User: Which surface of its target does this nanobody cover? The target is the large ribosomal subunit protein uL29 from Granulicella.

Target: MELEKIRSLSEEELKGEEAKAAEQLFRIRFAKSLGKQEGVSKIRSLKLDIARFKTIARERQLATAKAGKE

Starting nanobody: QVQLVESGGGLVQPGGSLRLSCAASGSTFVSLLRGWYRQAPGKQRELVAHITEDGSTYYADSVKGRFTISRDNAKNTVYLQMNSLKPEDTAVYYCNEESVDVSDDSDDDGELYESWGQGTQVTVSS

Here is the predicted structure of the unmutated complex.
């Protein structure tokens, strides 16, 4: 998912997208542990997406706290 | 694993300037957030500034308008230009990076890893 797209997501959408990516990653790794290679090429992008969702969410929380402090 | 090396600290008079550098080396990790924290004696470490992978910046209120964070992606280096320095800016400055290991052989689920430099002393005194 492109970073500009991620920045356009609401807080609720960020949480939803993170949960979807984590579920996909779990399924791919579970299948991989059974010898199946379906979706292994997506592991890199899913991990990067999850990390970006977390970073953007935290960046927004810092901005909100800063605005409240004056 | 990411290794961070700070440089550029020193002693300077009030009103002076310093430029801190933080070079990152040797990693398969993708950097998401680079920044500077500082810790004065007897105080908690505080965030000074950070810059995201797309160039978005944040500054603590105490340094706004005086400090500028920037990066050079080709050199994997982040800079903190500190102008109009005050005695209150005296602290050990640490660079920080949040990154993710995107390798297929890692078991993490996009967890953010934190890396810290050893710190560089900045002293603002007449």
């Amino acid at each position: 998912m492109e970073l500009e797209k991620i920045r356009s997501l609401s807080e609720e959408e960020l949480k939803g997208e993170e949960a979807k990516a984590a579920e996909q990653l779990f399924r791919i790794r579970f299948a991989k542990s059974l010898g199946k290679q379906e979706g292994v090429s997506k592991i890199r992008s899913l991990k990067l997406d999850i990390a970006r969702f977390k970073t953007i969410a935290r960046e927004r929380q810092l901005a909100t706290a800063k605005a409240g402090k004056e | 694993q990411v290794q961070l090396v700070e440089s550029g600290g020193g002693l300077v008079q009030p009103g002076g300037s310093l430029r801190l550098s933080c070079a990152a080396s040797g990693s398969t990790f993708v950097s998401l957030l680079r920044g500077w924290y500082r810790q004065a004696p007897g105080k908690q470490r505080e965030l000074v500034a950070h810059i995201t992978e797309d160039g978005s910046t944040y500054y603590a209120d105490s340094v706004k308008g005086r400090f500028t964070i920037s990066r050079d992606n080709a050199k994997n280096t982040v800079y903190l230009q500190m102008n109009s320095l005050k005695p209150e800016d005296t602290a050990v400055y640490y660079c920080n990076e949040e990154s993710v290991d995107v390798s297929d052989d890692s078991d993490d689920d996009g967890e953010l890893y934190e890396s810290w430099g050893q710190g560089t002393q900045v002293t603002v005194s007449s």

Expert: A helical face rich in positive charge, including target R7, R29, K47, R52, R58 and K66, with nonpolar patches at L3, L48 and A51. All structures and binding outcomes here are computed, not measured. Numbering runs sequentially along each chain, not by an antibody scheme. Each trial is compared with the parent, the best design so far.

User: Up, down or flat: predicted binding after L33->P + Y58->D + D101->E?

Expert: Down. In the parent, binder L33 grazes target T55 and R58, Y58 rests on target K66, and D101 has a backbone hydrogen bond with target K47. The variant cannot be placed reliably, so contacts offer no explanation. Proline may distort CDR1.

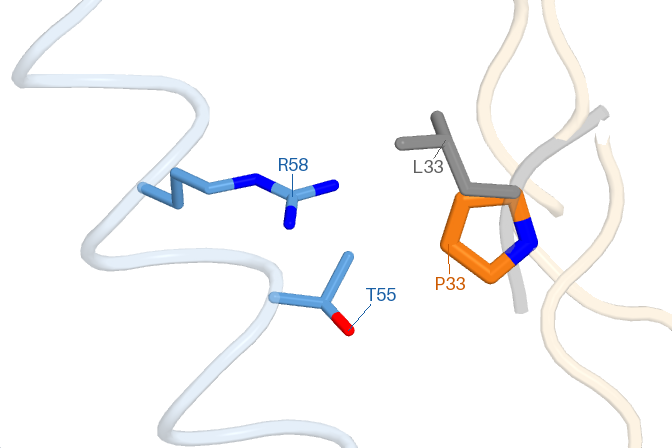
L33->P laid onto the parent's pose near target T55 and R58, with the old side chain gray, the new orange and the target blue. Dashes in these pictures mark polar contacts in a single prediction; a bond that most other predictions lack is treated as absent in the text.

User: Is Y59->D + D109->L a predicted upgrade or downgrade?

Expert: Neither; a sideways move. Binder 59 only brushes target K66 either way. In CDR3, L109 still touches target L25 but loses the salt bridge to R29, which seems dispensable here.

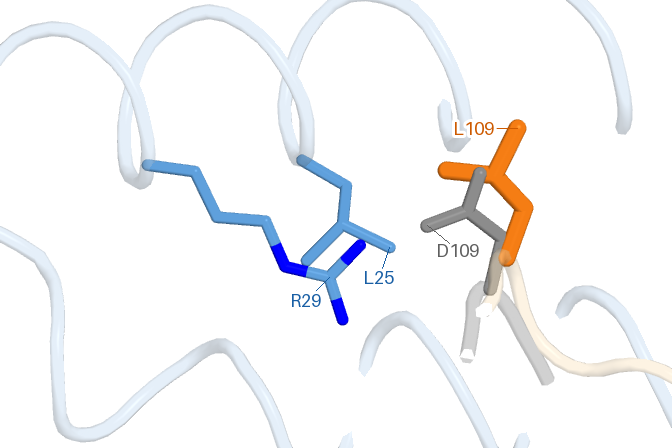
D109->L beside target L25 and R29.

User: Is H50->Y + D108->Y + D109->P harmful or helpful to the modelled complex?

Expert: Roughly neutral. Binder Y50 in CDR2 settles against target L62, while CDR3 loses its salt bridges to target R29 and K47 and several hydrogen bonds. New packing may offset the losses.

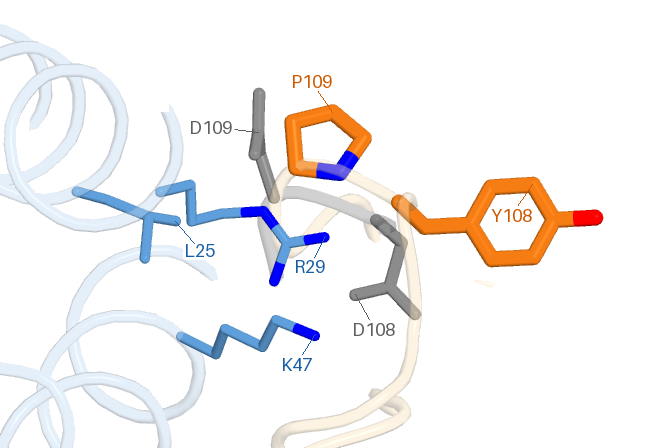
D108->Y + D109->P near target L25, R29 and K47.

User: Assume V30->I + E98->L + S106->T. Is binding predicted to drop?

Expert: No, it's predicted to rise sharply, and this becomes the parent. Binder I30 stays on target L48, and T106 keeps its hydrogen bonds to target R29 and K47. At the base of CDR3, L98 swaps a salt bridge with target R58 for packing, which arginine's long aliphatic stem allows. Binder L32 and L47 also gain contact with target T55 and L62, respectively. A snugger nonpolar fit is plausible, though no replacement is isolated.

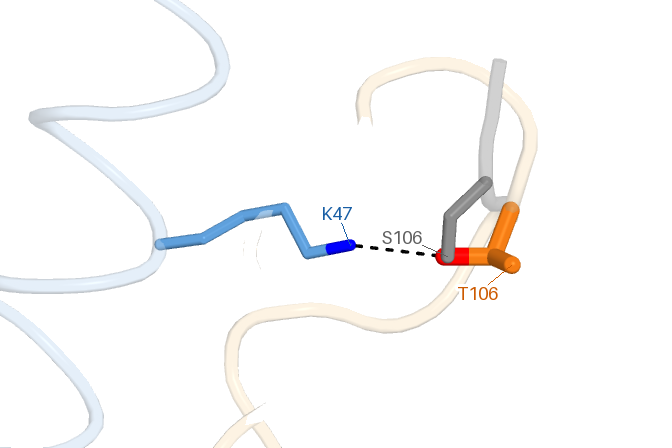
S106->T beside target K47.

User: Up, down or flat for I30->D + S103->T?

Expert: Flat, by prediction. In CDR1, D30 trades packing on target L48 for a salt bridge to R44, perhaps an even exchange. Binder T103 retains the backbone bond with target K47.

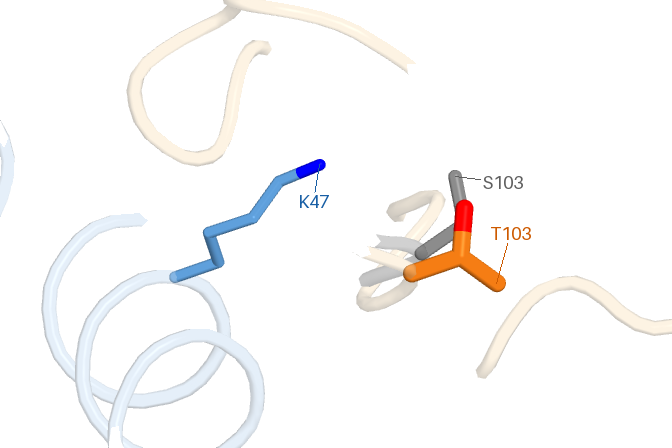
S103->T beside target K47.

User: Is T52->Y + E53->M + V102->A an upgrade or a downgrade?

Expert: A large predicted downgrade. Binder Y52 gains packing on target L3, R7 and E59, but M53 loses the salt bridge to target R52, and little A102 no longer covers target R44 and L48. Those losses probably outweigh the gain.

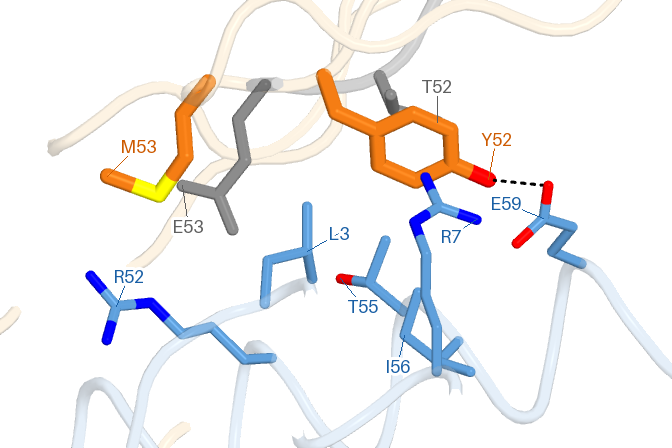
T52->Y + E53->M near target L3, R7, R52 and E59.

User: Is Y58->H + L112->G + E114->R harmful or helpful?

Expert: Very harmful, in the model. None of the new residues holds a contact. Binder Y58 was marginal, but glycine removes L112's packing on target A51 and K54, and arginine replaces E114's salt bridge to target R58 with an ill-suited positive charge.

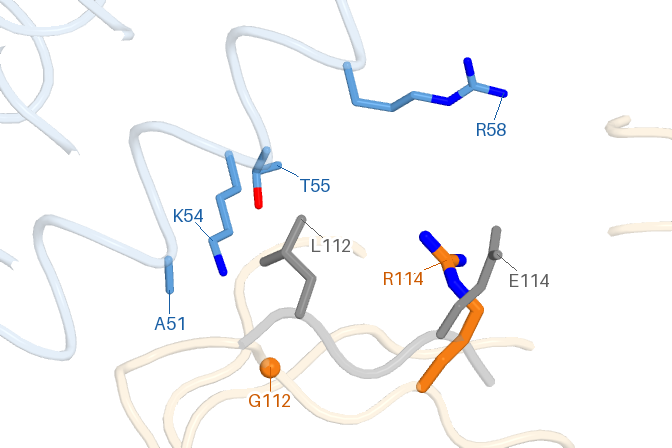
L112->G + E114->R near target A51, K54 and R58.

User: Assume L33->E + D108->A. Does predicted binding drop?

Expert: Yes. Binder 33 leaves target T55 and brings a negative charge near target E59, a likely repulsion. Binder A108 has backbone bonds with target R29 and K47 but no salt bridge.

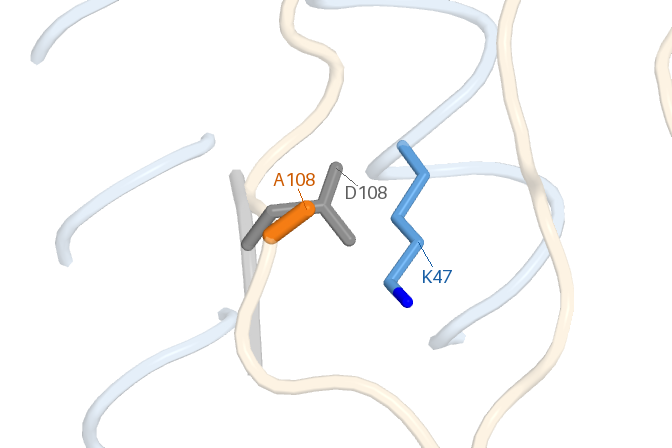
D108->A beside target K47.

User: Up, down or flat after L32->P + L33->D + E111->S?

Expert: Predicted far down, with no trustworthy pose to inspect. The replacements remove CDR1 leucines that cover target A51 and T55, plus binder E111's salt bridge to target K54; any could matter.

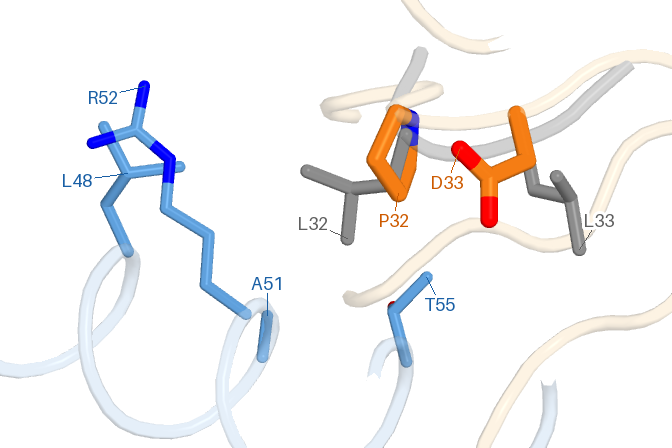
L32->P + L33->D laid onto the parent's pose near target A51 and T55.

User: Upgrade or downgrade: D54->Y + V102->L + D109->P?

Expert: A steep predicted downgrade. Binder L102 still covers target R44 and L48, but Y54 and P109 lose salt bridges to target R7 and R29. Since D109->P appeared in a neutral trial, suspicion leans toward binder 54, though the bulkier L102 could contribute.

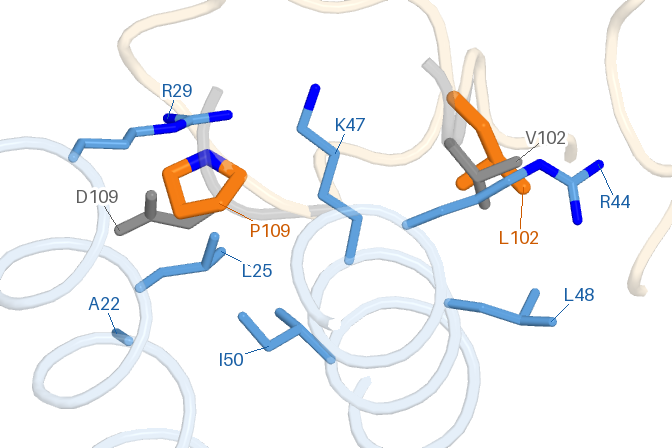
V102->L + D109->P near target L25, R29, R44 and L48.

User: Is L33->Y + L112->M harmful or helpful?

Expert: Strongly harmful, as predicted. Binder M112 keeps target A51 and K54 and adds T55, whereas Y33 hardly reaches T55, and binder L47 leaves target L62. The ring may fit poorly, but the contacts explain little of so large a fall.

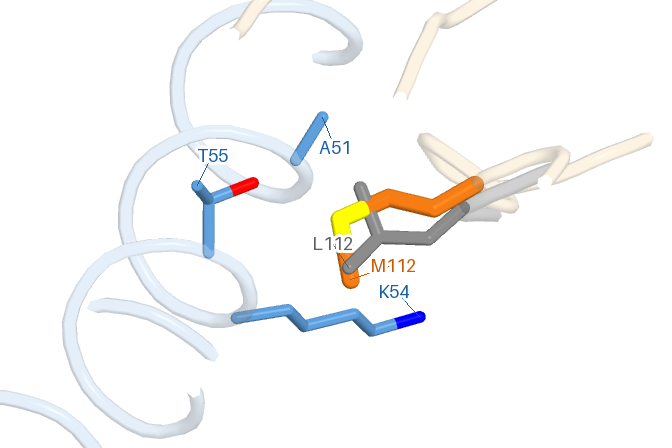
L112->M beside target A51, K54 and T55.

User: Assume L33->M + Y59->G + D108->S. Is binding predicted to drop?

Expert: No, it's predicted to rise, making this the parent. Flexible binder M33 spans target T55 and E59 without adding charge. Binder S108 replaces the salt bridge to target K47 with hydrogen bonds, and position 59 has no stable contact either way. Binder T52 switches its hydrogen bond from target R7 to E59. The credit cannot be divided.

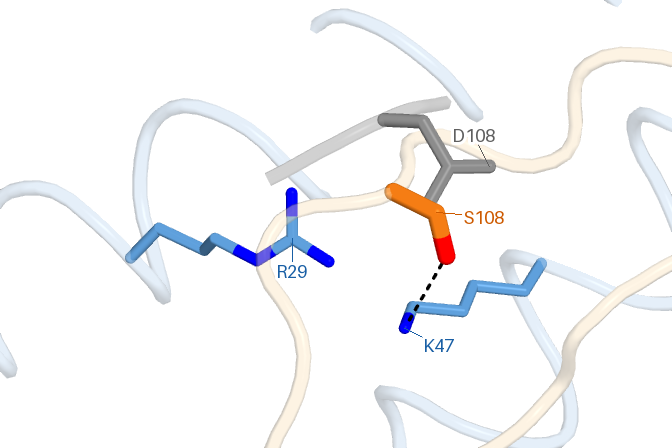
D108->S beside target R29 and K47.

User: Up, down or flat with M33->S + D54->K + D101->E?

Expert: Sharply down, by prediction. Binder S33 hydrogen-bonds to target E59 but gives up methionine's packing. Binder K54 loses the salt bridge to target R7 and sits near target R52, likely repelling it. Binder 101 had little contact to lose.

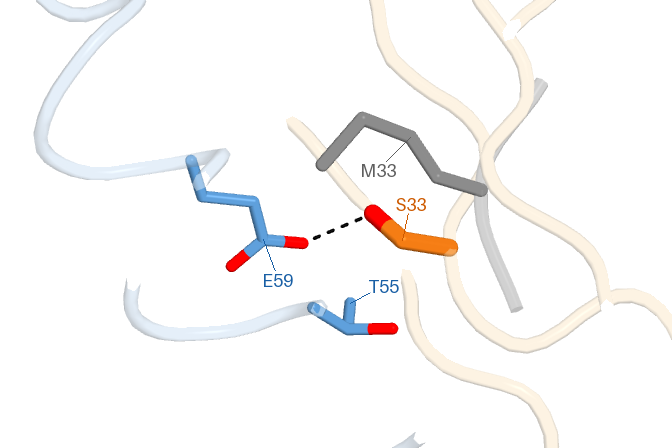
M33->S beside target T55 and E59.

User: Is L32->R + S56->Y + S108->V an upgrade or a downgrade?

Expert: A major predicted downgrade. Binder R32 still lies on target A51 and T55 but brings positive charge near target R52. Binder Y56 trades a hydrogen bond to target R7 for packing, and V108 loses its bonds to target R29 and K47. Repulsion and lost bonds may both count.

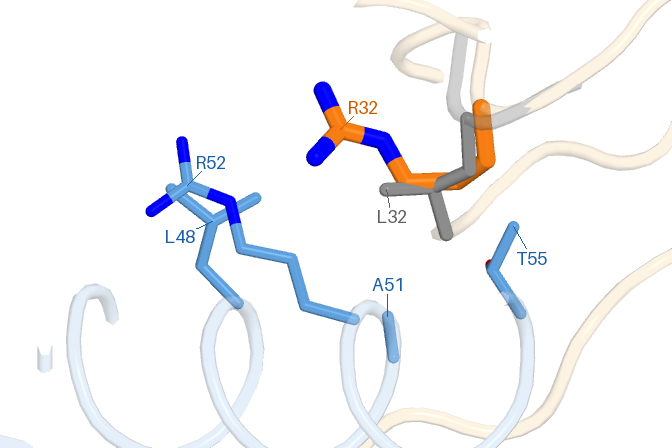
L32->R near target A51, R52 and T55.

User: Is Y58->D + S103->D harmful or helpful?

Expert: Helpful in the model, so it becomes the parent. In CDR2, D58 exchanges packing on target A63 for a salt bridge to K66. Binder D103 keeps its backbone bond with target K47, while binder D105 pairs with target K32. Extra acid plausibly suits this basic face. Y58->D also appeared in the first trial, so the accompanying replacements or the parent evidently matter.

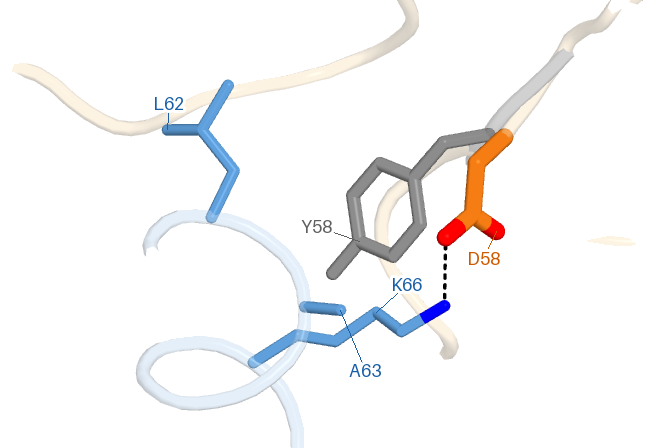
Y58->D near target L62, A63 and K66.

User: Assume H50->W + E53->I + L112->D. Does predicted binding drop?

Expert: Yes, steeply, and no reliable pose emerges. In the parent, binder H50 touches target E59, E53 pairs with target R52, and L112 covers target A51 and K54. Added bulk, a lost charge pair or an acid on a nonpolar patch could each be responsible.

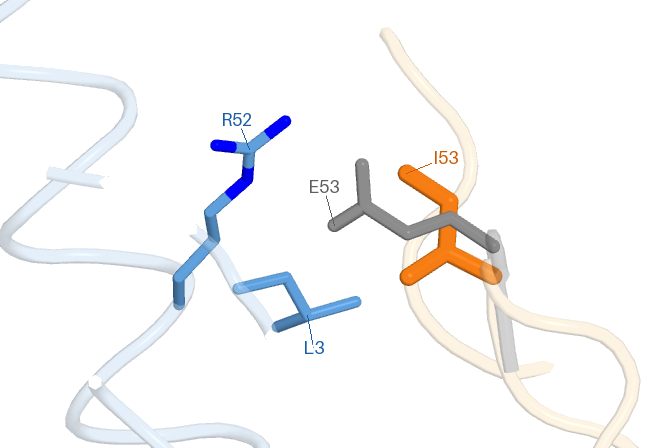
E53->I near target L3 and R52.

User: Up, down or flat after L98->Y + D101->N + V102->P?

Expert: Predicted down. Binder Y98 still leans on target R58, and N101 loses only a faint contact. Binder P102 keeps target R44 but leaves K47 and L48, a loss that a new salt bridge from binder D103 to target R44 apparently cannot repay.

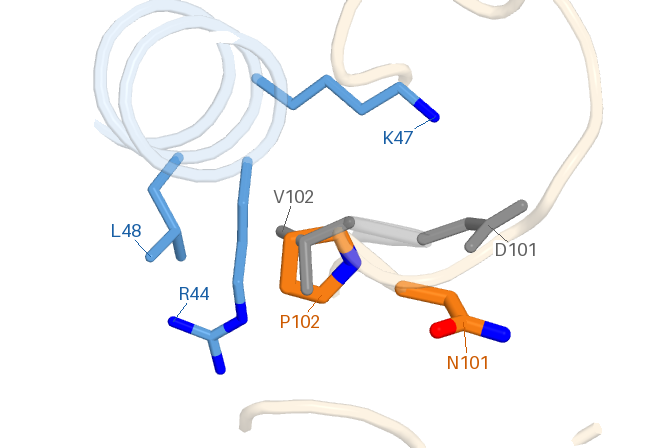
D101->N + V102->P near target R44, K47 and L48.

User: Which design is best overall?

Expert: The one carrying V30->I + L33->M + Y58->D + Y59->G + E98->L + S103->D + S106->T + D108->S. It has a confident modelled interface and is predicted to bind far better than the start.

Its sequence: QVQLVESGGGLVQPGGSLRLSCAASGSTFISLMRGWYRQAPGKQRELVAHITEDGSTDGADSVKGRFTISRDNAKNTVYLQMNSLKPEDTAVYYCNELSVDVDDDTDSDGELYESWGQGTQVTVSS

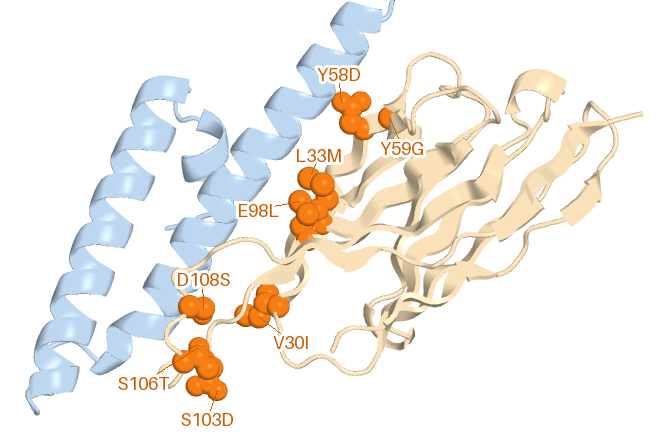
The final complex, target pale blue and binder pale orange, with side chains that differ from the start as orange spheres.

User: What does this target want from a binder?

Expert: The predictions favor a nonpolar center edged with acids, though grouped replacements leave individual roles uncertain. Aliphatic side chains at binder 32, 33, 98, 102 and 112 cover the target from L48 through A51 and T55 to R58. Acids at binder 53, 54, 58 and 114 meet target R52, R7, K66 and R58, respectively. Small polar residues at binder 106 and 108 suit a loop that hydrogen-bonds to target R29 and K47. Binder 30 and 109 look more forgiving.

The predictions disfavor positive charge at binder 32, 54 or 114, acids at 33 near target E59, proline at 32, 33 or 102, and shrinking the side chains at 102 or 112.